The target, a DUF433 domain-containing protein from the Terrabacteria group: MQVEDHFNFLRPDDIRLQGSRIGIETILYEYLFRARTPEEIANYTSLTLEQVYATILYYLHNKEAVGQYITEGLEWGEKMREEQRRNPSTVHKKIRKLRAERDARRKADANPVSL

The starting design, a 69-residue helical minibinder: MTKEEEAVEIINSLKLSDEGKEMIKEAFLDALGLNEKDRYELIFHTMSDNGAQPSQIRAVIEIAEEAVQ

Co-folded model of the target and the binder:
């Protein structure tokens, strides 16, 4: 059984644990940059300890490629946050309206005679 | 397990503040009432703004797409 058998390689920028929607960057960010123990990571992600260690081992065997994978994901996230700050989506306005309607419905259900 | 419950499990597994997790849960529920483009944008924006990684964001979007099918 190869360590790669623990993963689902969907795309070059999307490598997940087999049978899970959790990506390897979730584990590796916590391990490499947050200094979390494998046990803490398994608990936070609801993954098995085996899955967490397999991810760490895969990184150690493929440091350059996986290091680039993590770096590109972080840069992409920063780029998206920057773009959102410069060009706020109109979806924010639609969501404020939807949330107000939902909150009014919840308040009416909890206090139907209120007002 | 419902799609809403599956999404909540993933969101709760994220290493984020309780406020960040609640914002993402609210965004997920709101997104179910939006068209495909706006649903993608809302989930993406909210999760990215709270520091979620691309794979985490894709996972929650996938669940939302499955929930509306």
């Amino acid at each position: 059984m190869q360590v790669e058998d623990h993963f689902n390689f969907l795309r070059p920028d999307d490598i997940r644990l087999q049978g899970s929607r959790i990506g390897i960057e979730t584990i590796l960010y916590e391990y490499l940059f947050r200094a979390r123990t494998p046990e803490e990571i398994a608990n936070y992600t609801s993954l098995t300890l085996e899955q967490v260690y397999a991810t760490i081992l895969y990184y150690l065997h493929n440091k350059e490629a996986v290091g680039q994978y993590i770096t590109e994901g972080l840069e992409w996230g920063e780029k998206m946050r920057e773009e959102q700050r410069r060009n706020p989506s109109t979806v924010h306005k639609k969501i404020r309206k939807l949330r107000a309607e939902r909150d009014a419905r919840r308040k009416a259900d909890a206090n139907p005679v209120s007002l | 397990m419902t799609k809403e419950e599956e999404a909540v499990e993933i969101i709760n597994s994220l290493k984020l503040s309780d406020e960040g997790k609640e914002m993402i849960k609210e965004a997920f529920l709101d997104a179910l009432g939006l068209n495909e483009k706006d649903r993608y944008e809302l989930i993406f924006h909210t999760m990215s703004d709270n520091g979620a990684q691309p794979s985490q964001i894709r996972a929650v979007i996938e669940i939302a797409e499955e929930a509306v099918q």

The site combined a charged patch (target D13, D14, R16, R21 and E25), a neighbouring surface around I22, Y44 and T45, and a helical stretch where nonpolar W76, M80, V91 and I95 lay among polar residues. All structures and outcomes here were model predictions, untested by experiment.

## Variant 1: E66→L

Predicted binding with E66→L worsened. In the binder's fourth helix, E66 had formed a salt bridge with target R21. Leucine cannot supply that charge, a likely reason for the decline, though the variant could not be placed reliably. The starting design remained the running best.

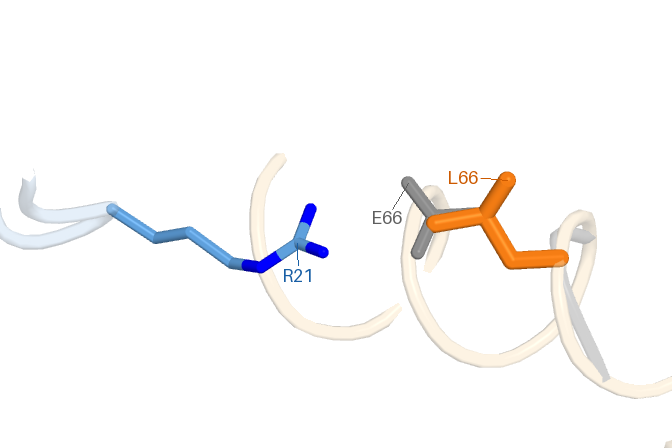
E66→L beside target R21, with the old side chain gray, the new one orange and target residues blue. The close-ups each come from a single predicted structure, whose polar contacts are dashed; the text counts only contacts that most of the models share.

## Variant 2: E6→K, K15→P, M23→E

Against the running best, binding with E6→K, K15→P and M23→E was predicted to be better. The binder's loop residue K15 had touched target E30 and Y44 while close to positive R36. Proline lay against target Y29, perhaps relieving that repulsion. Binder position 6 lost its salt bridge to target R21, and position 23 made no lasting contact either way. All three substitutions were carried forward, their separate effects unresolved.

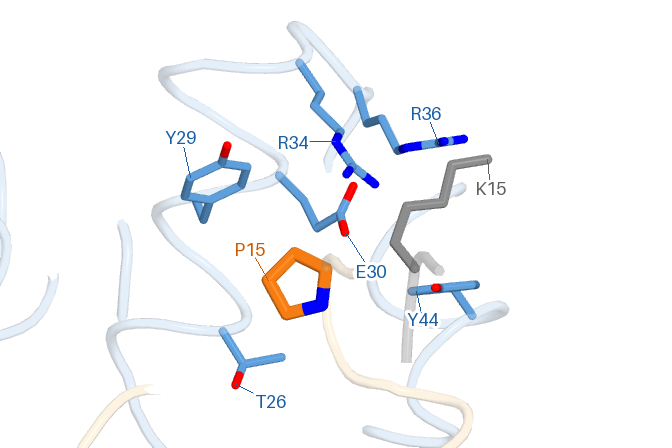
K15→P with target Y29, E30, R36 and Y44.

## Variant 3: S13→F, D49→L

With S13→F and D49→L, the binder was predicted to engage the target far more strongly than the running best did. In helix 1, S13 had touched only target T45, whereas phenylalanine also reached I22 and Y44. In helix 3, D49 had grazed the target, whereas leucine rested against its Q84 and made a backbone hydrogen bond with its R81. Added nonpolar packing plausibly helped, and both were kept.

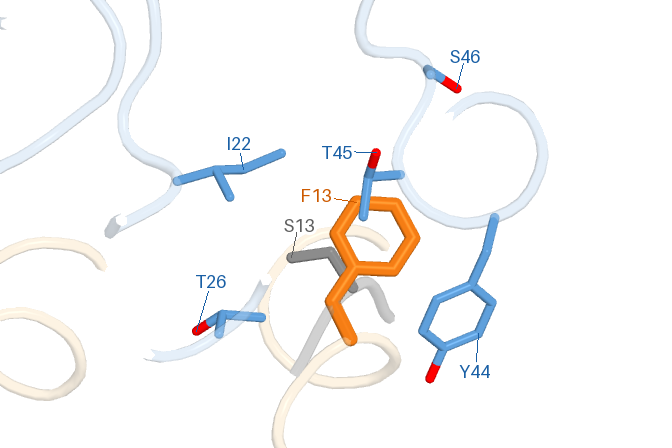
S13→F with target I22, Y44 and T45.

## Variant 4: H45→Q, L49→E

With H45→Q and L49→E in place, the modelled binder underperformed the running best. In helix 3, H45 had hydrogen-bonded to target Q84 and H92, but glutamine held only Q84. Binder E49 lacked leucine's backbone bond with target R81. Either loss may have mattered, and the pair was dropped.

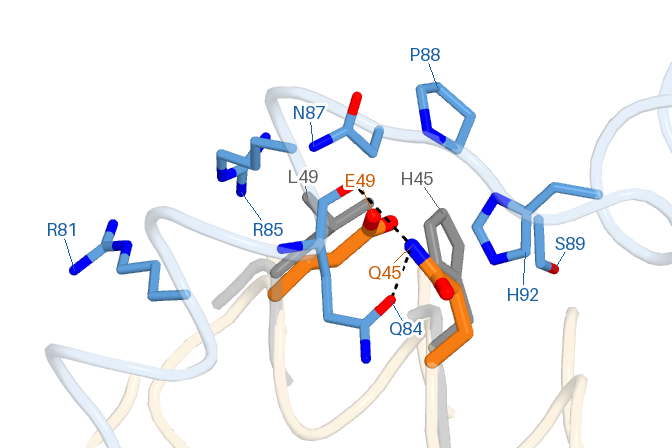
H45→Q and L49→E with target R81, Q84 and H92.

## Variant 5: E9→H, H45→N

The variant with E9→H and H45→N seemed, by prediction, to bind less strongly than the running best. Binder position 9 only skimmed target T45 and S46 before and after. Asparagine, like glutamine, kept target Q84 but lost S89 and H92, making position 45 the likelier cause. Neither was kept.

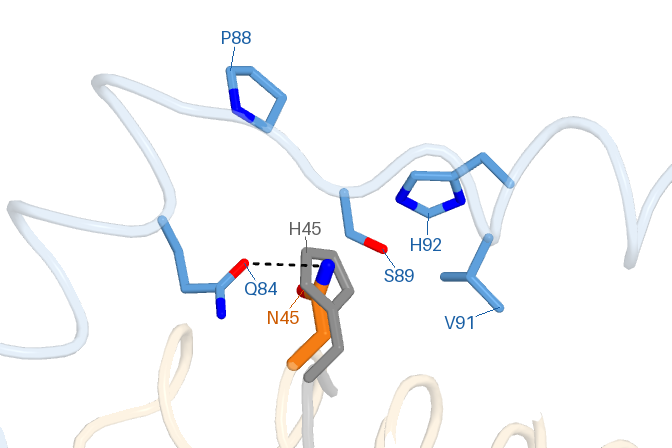
H45→N with target Q84, S89 and H92.

## Variant 6: T46→D, E62→F, E66→G

Relative to the running best, T46→D, E62→F and E66→G sharply lowered predicted affinity and were discarded. Binder T46 had made no stable contact, but E62 had paired with target R16 and R21, and E66 with R21. No dependable pose emerged. Removing both acids probably left those arginines without partners, and glycine can also destabilize a helix.

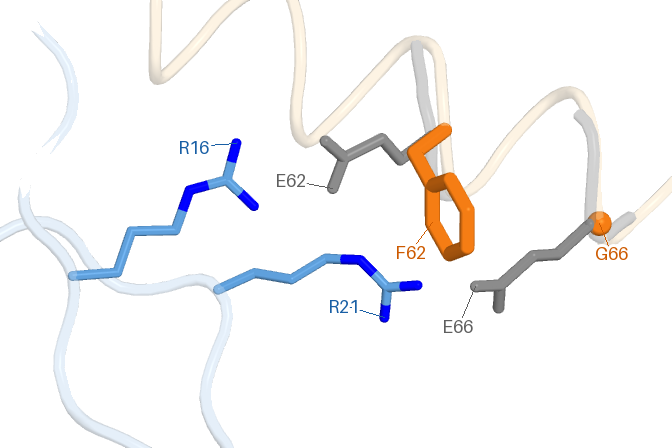
E62→F and E66→G with target R16 and R21.

## Variant 7: L42→M, S55→I

Computed binding with L42→M and S55→I worsened greatly, and neither was retained. Binder L42 had touched target V91, while S55, in helix 4, lay against target D14 and hydrogen-bonded to E25. The new arrangement was uncertain, but a bulkier residue without a hydroxyl may fit poorly between those acids.

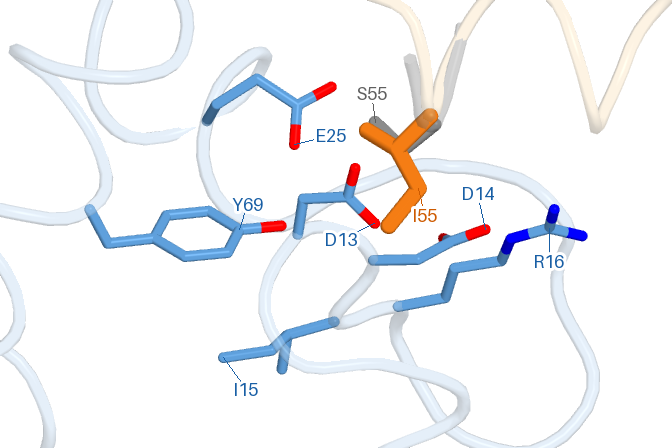
S55→I with target D13, D14 and E25.

## Variant 8: H45→S

Compared with the running best, H45→S was predicted to bind better, and it was carried forward. Serine gave up histidine's packing against target Q84 and S89 but hydrogen-bonded to both Q84 and H92, which glutamine and asparagine had not managed. Elsewhere, binder I10 met target R21, and binder D30 met target I95. The smaller residue may have let the binder settle while preserving both bonds.

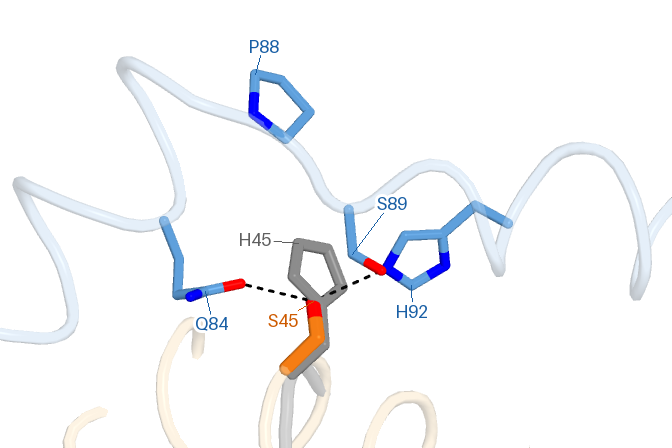
H45→S with target Q84, S89 and H92.

## Variant 9: E41→R, L42→F

The variant with E41→R and L42→F was expected to engage the target far less strongly than the running best did. Both helix 3 positions had touched target V91, and L42 also target I95. The binder shifted, bringing arginine to target W76 and phenylalanine to M80 and R81, which suggested that the larger residues did not fit the original arrangement. Both were dropped.

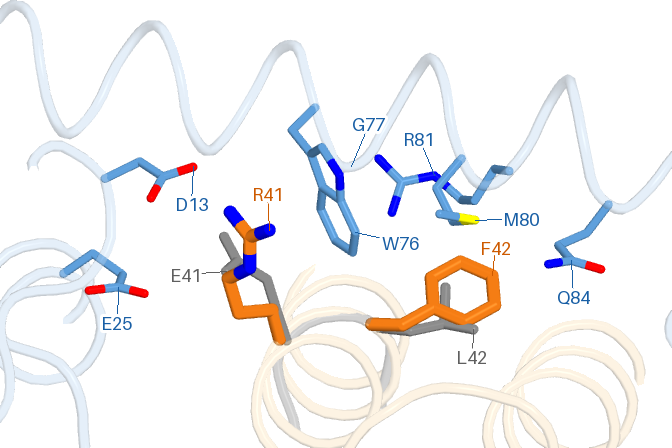
E41→R and L42→F with target W76, M80 and R81.

## Variant 10: P54→W

With P54→W, predicted binding fell far below the running best, so proline stayed. At the start of helix 4, it had nestled against target D13 and W76. Tryptophan reached target G73 and W76, but distant binder residues N12, F13 and P15 lost contacts with target Y44, I22 and Y29, respectively. The large ring may have levered that end away.

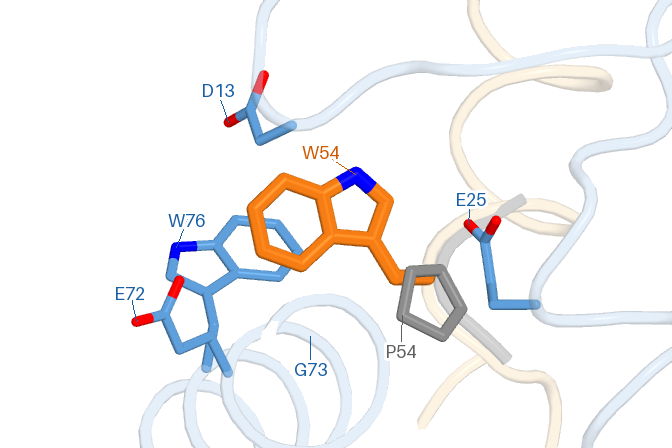
P54→W with target D13, G73 and W76.

## Variant 11: Q56→D, R58→Y

In the model, the variant with Q56→D and R58→Y appeared to bind much less strongly than the running best. In helix 4, Q56 had hydrogen-bonded to target E25 and T26; aspartate instead put negative charge beside E25. Tyrosine hydrogen-bonded to target D13 but forfeited arginine's salt bridges to D13 and D14. Both probably suited this acidic patch poorly, and neither was kept.

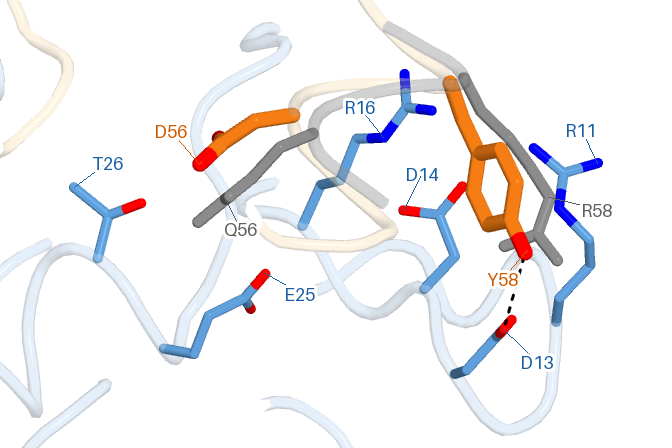
Q56→D and R58→Y with target D13, D14, E25 and T26.

## Variant 12: I10→Y, F13→V

With the running best as the baseline, I10→Y and F13→V raised predicted affinity, and both were adopted. In helix 1, tyrosine kept isoleucine's contact with target R21 and added I22. Valine retained target I22 and T45 but gave up Y44. Lying one turn apart, the pair may have fitted around I22 better together.

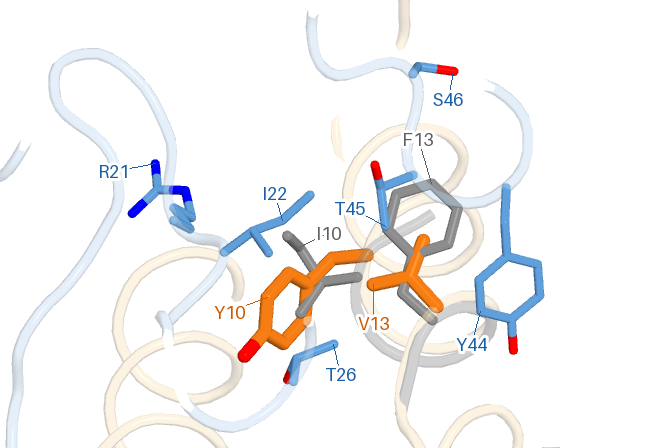
I10→Y and F13→V with target R21, I22, Y44 and T45.

## Variant 13: Y10→N, F44→W

Modelled binding with Y10→N and F44→W worsened. Asparagine scarcely reached target R21 and I22, where tyrosine had rested. In helix 3, F44 had spanned target W76 and M80, whereas tryptophan touched only W76. Thinner packing at either place could explain the result, and both were set aside.

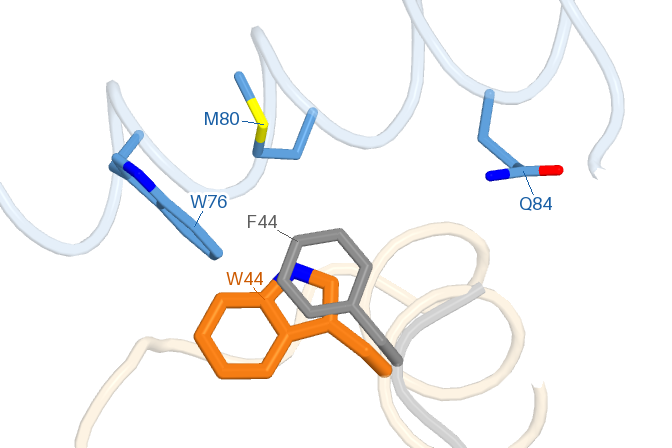
F44→W with target W76, M80 and Q84.

## Variant 14: V13→I, G51→P, Q53→M

Set against the running best, V13→I, G51→P and Q53→M gave far worse predicted binding and were dropped. Binder V13 had touched target I22 and T45. In the loop before helix 4, G51 had grazed target G77 and R81, and Q53 had met target E25, G73 and L74. Proline may have strained this loop, but without a trustworthy pose the cause remained unclear.

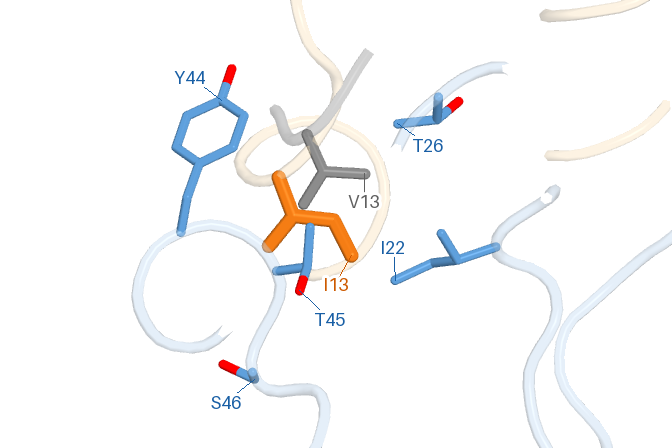
V13→I with target I22, Y44 and T45.

## Variant 15: L49→P, Q53→R

With L49→P and Q53→R, the binder was computed to engage the target less strongly than the running best did. Arginine exchanged target L74 for Y69, hydrogen-bonding to its backbone. Proline kept target Q84 but lost R81 and R85, and may have distorted the binder's third helix. Neither was retained.

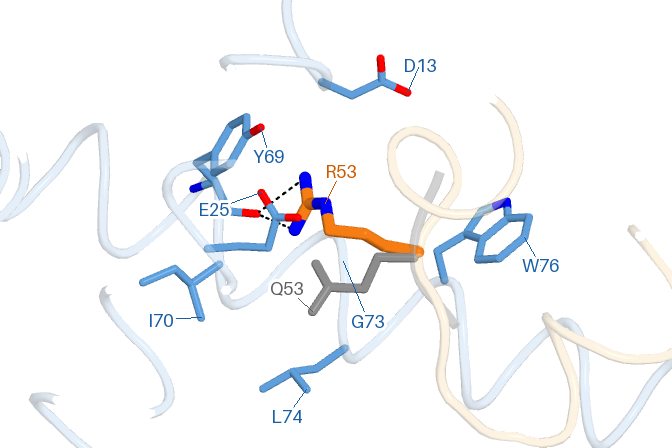
Q53→R with target E25, Y69, G73 and L74.

## Variant 16: Q53→G, S55→Y

With Q53→G and S55→Y in place, the modelled binder greatly underperformed the running best. Glycine lost glutamine's packing against target E25, G73 and L74. Tyrosine reached target D13 and Y69 but lacked serine's hydrogen bond to E25. Farther away, binder D38 lost its salt bridge with target K94, suggesting a wider disturbance. The pair was discarded.

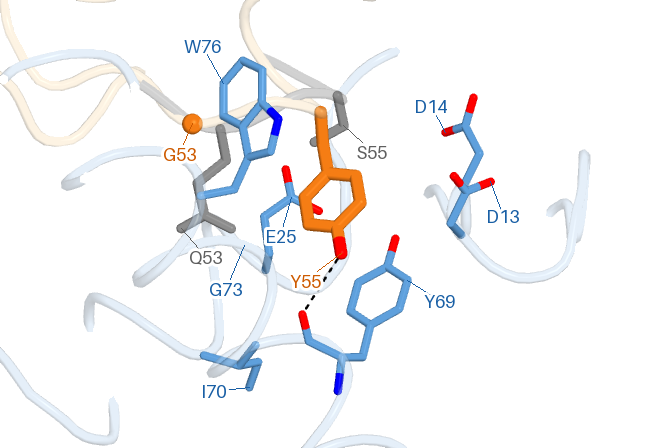
Q53→G and S55→Y with target D13, E25, Y69 and G73.

## The overall best

Variant 12 ranked highest, with predicted binding far better than the start. It carried E6→K, I10→Y, S13→V, K15→P, M23→E, H45→S and D49→L.

Its sequence: MTKEEKAVEYINVLPLSDEGKEEIKEAFLDALGLNEKDRYELIFSTMSLNGAQPSQIRAVIEIAEEAVQ

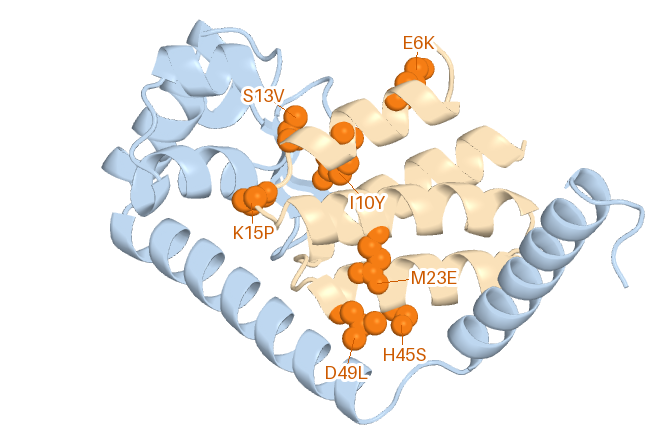
The final complex, with the target pale blue, the binder pale orange and side chains that differ from the start as orange spheres.

The predictions favored complementary charge and hydrogen bonding along binder helix 4: acids at 62 and 66 facing target R21, arginine at 58 facing target D13 and D14, and neutral donors at 55 and 56 facing target E25. Near target I22, they favored an aromatic residue at binder position 10 paired with a compact nonpolar one at 13.

Along binder helix 3, the preferred design placed leucine at 42 against target V91 and I95, phenylalanine at 44 against target W76 and M80, and leucine at 49 against target Q84 and R85. Position 45 did best with a small polar residue bonding to both target Q84 and H92.

Only positions 45, 54 and 66 were changed alone, so the other preferences were less certain. Overall, the predictions argued against removing the binder's helix 4 salt bridges, placing an acid beside target E25, adding bulk at binder positions 42, 54 or 55, and introducing proline at 49 or 51.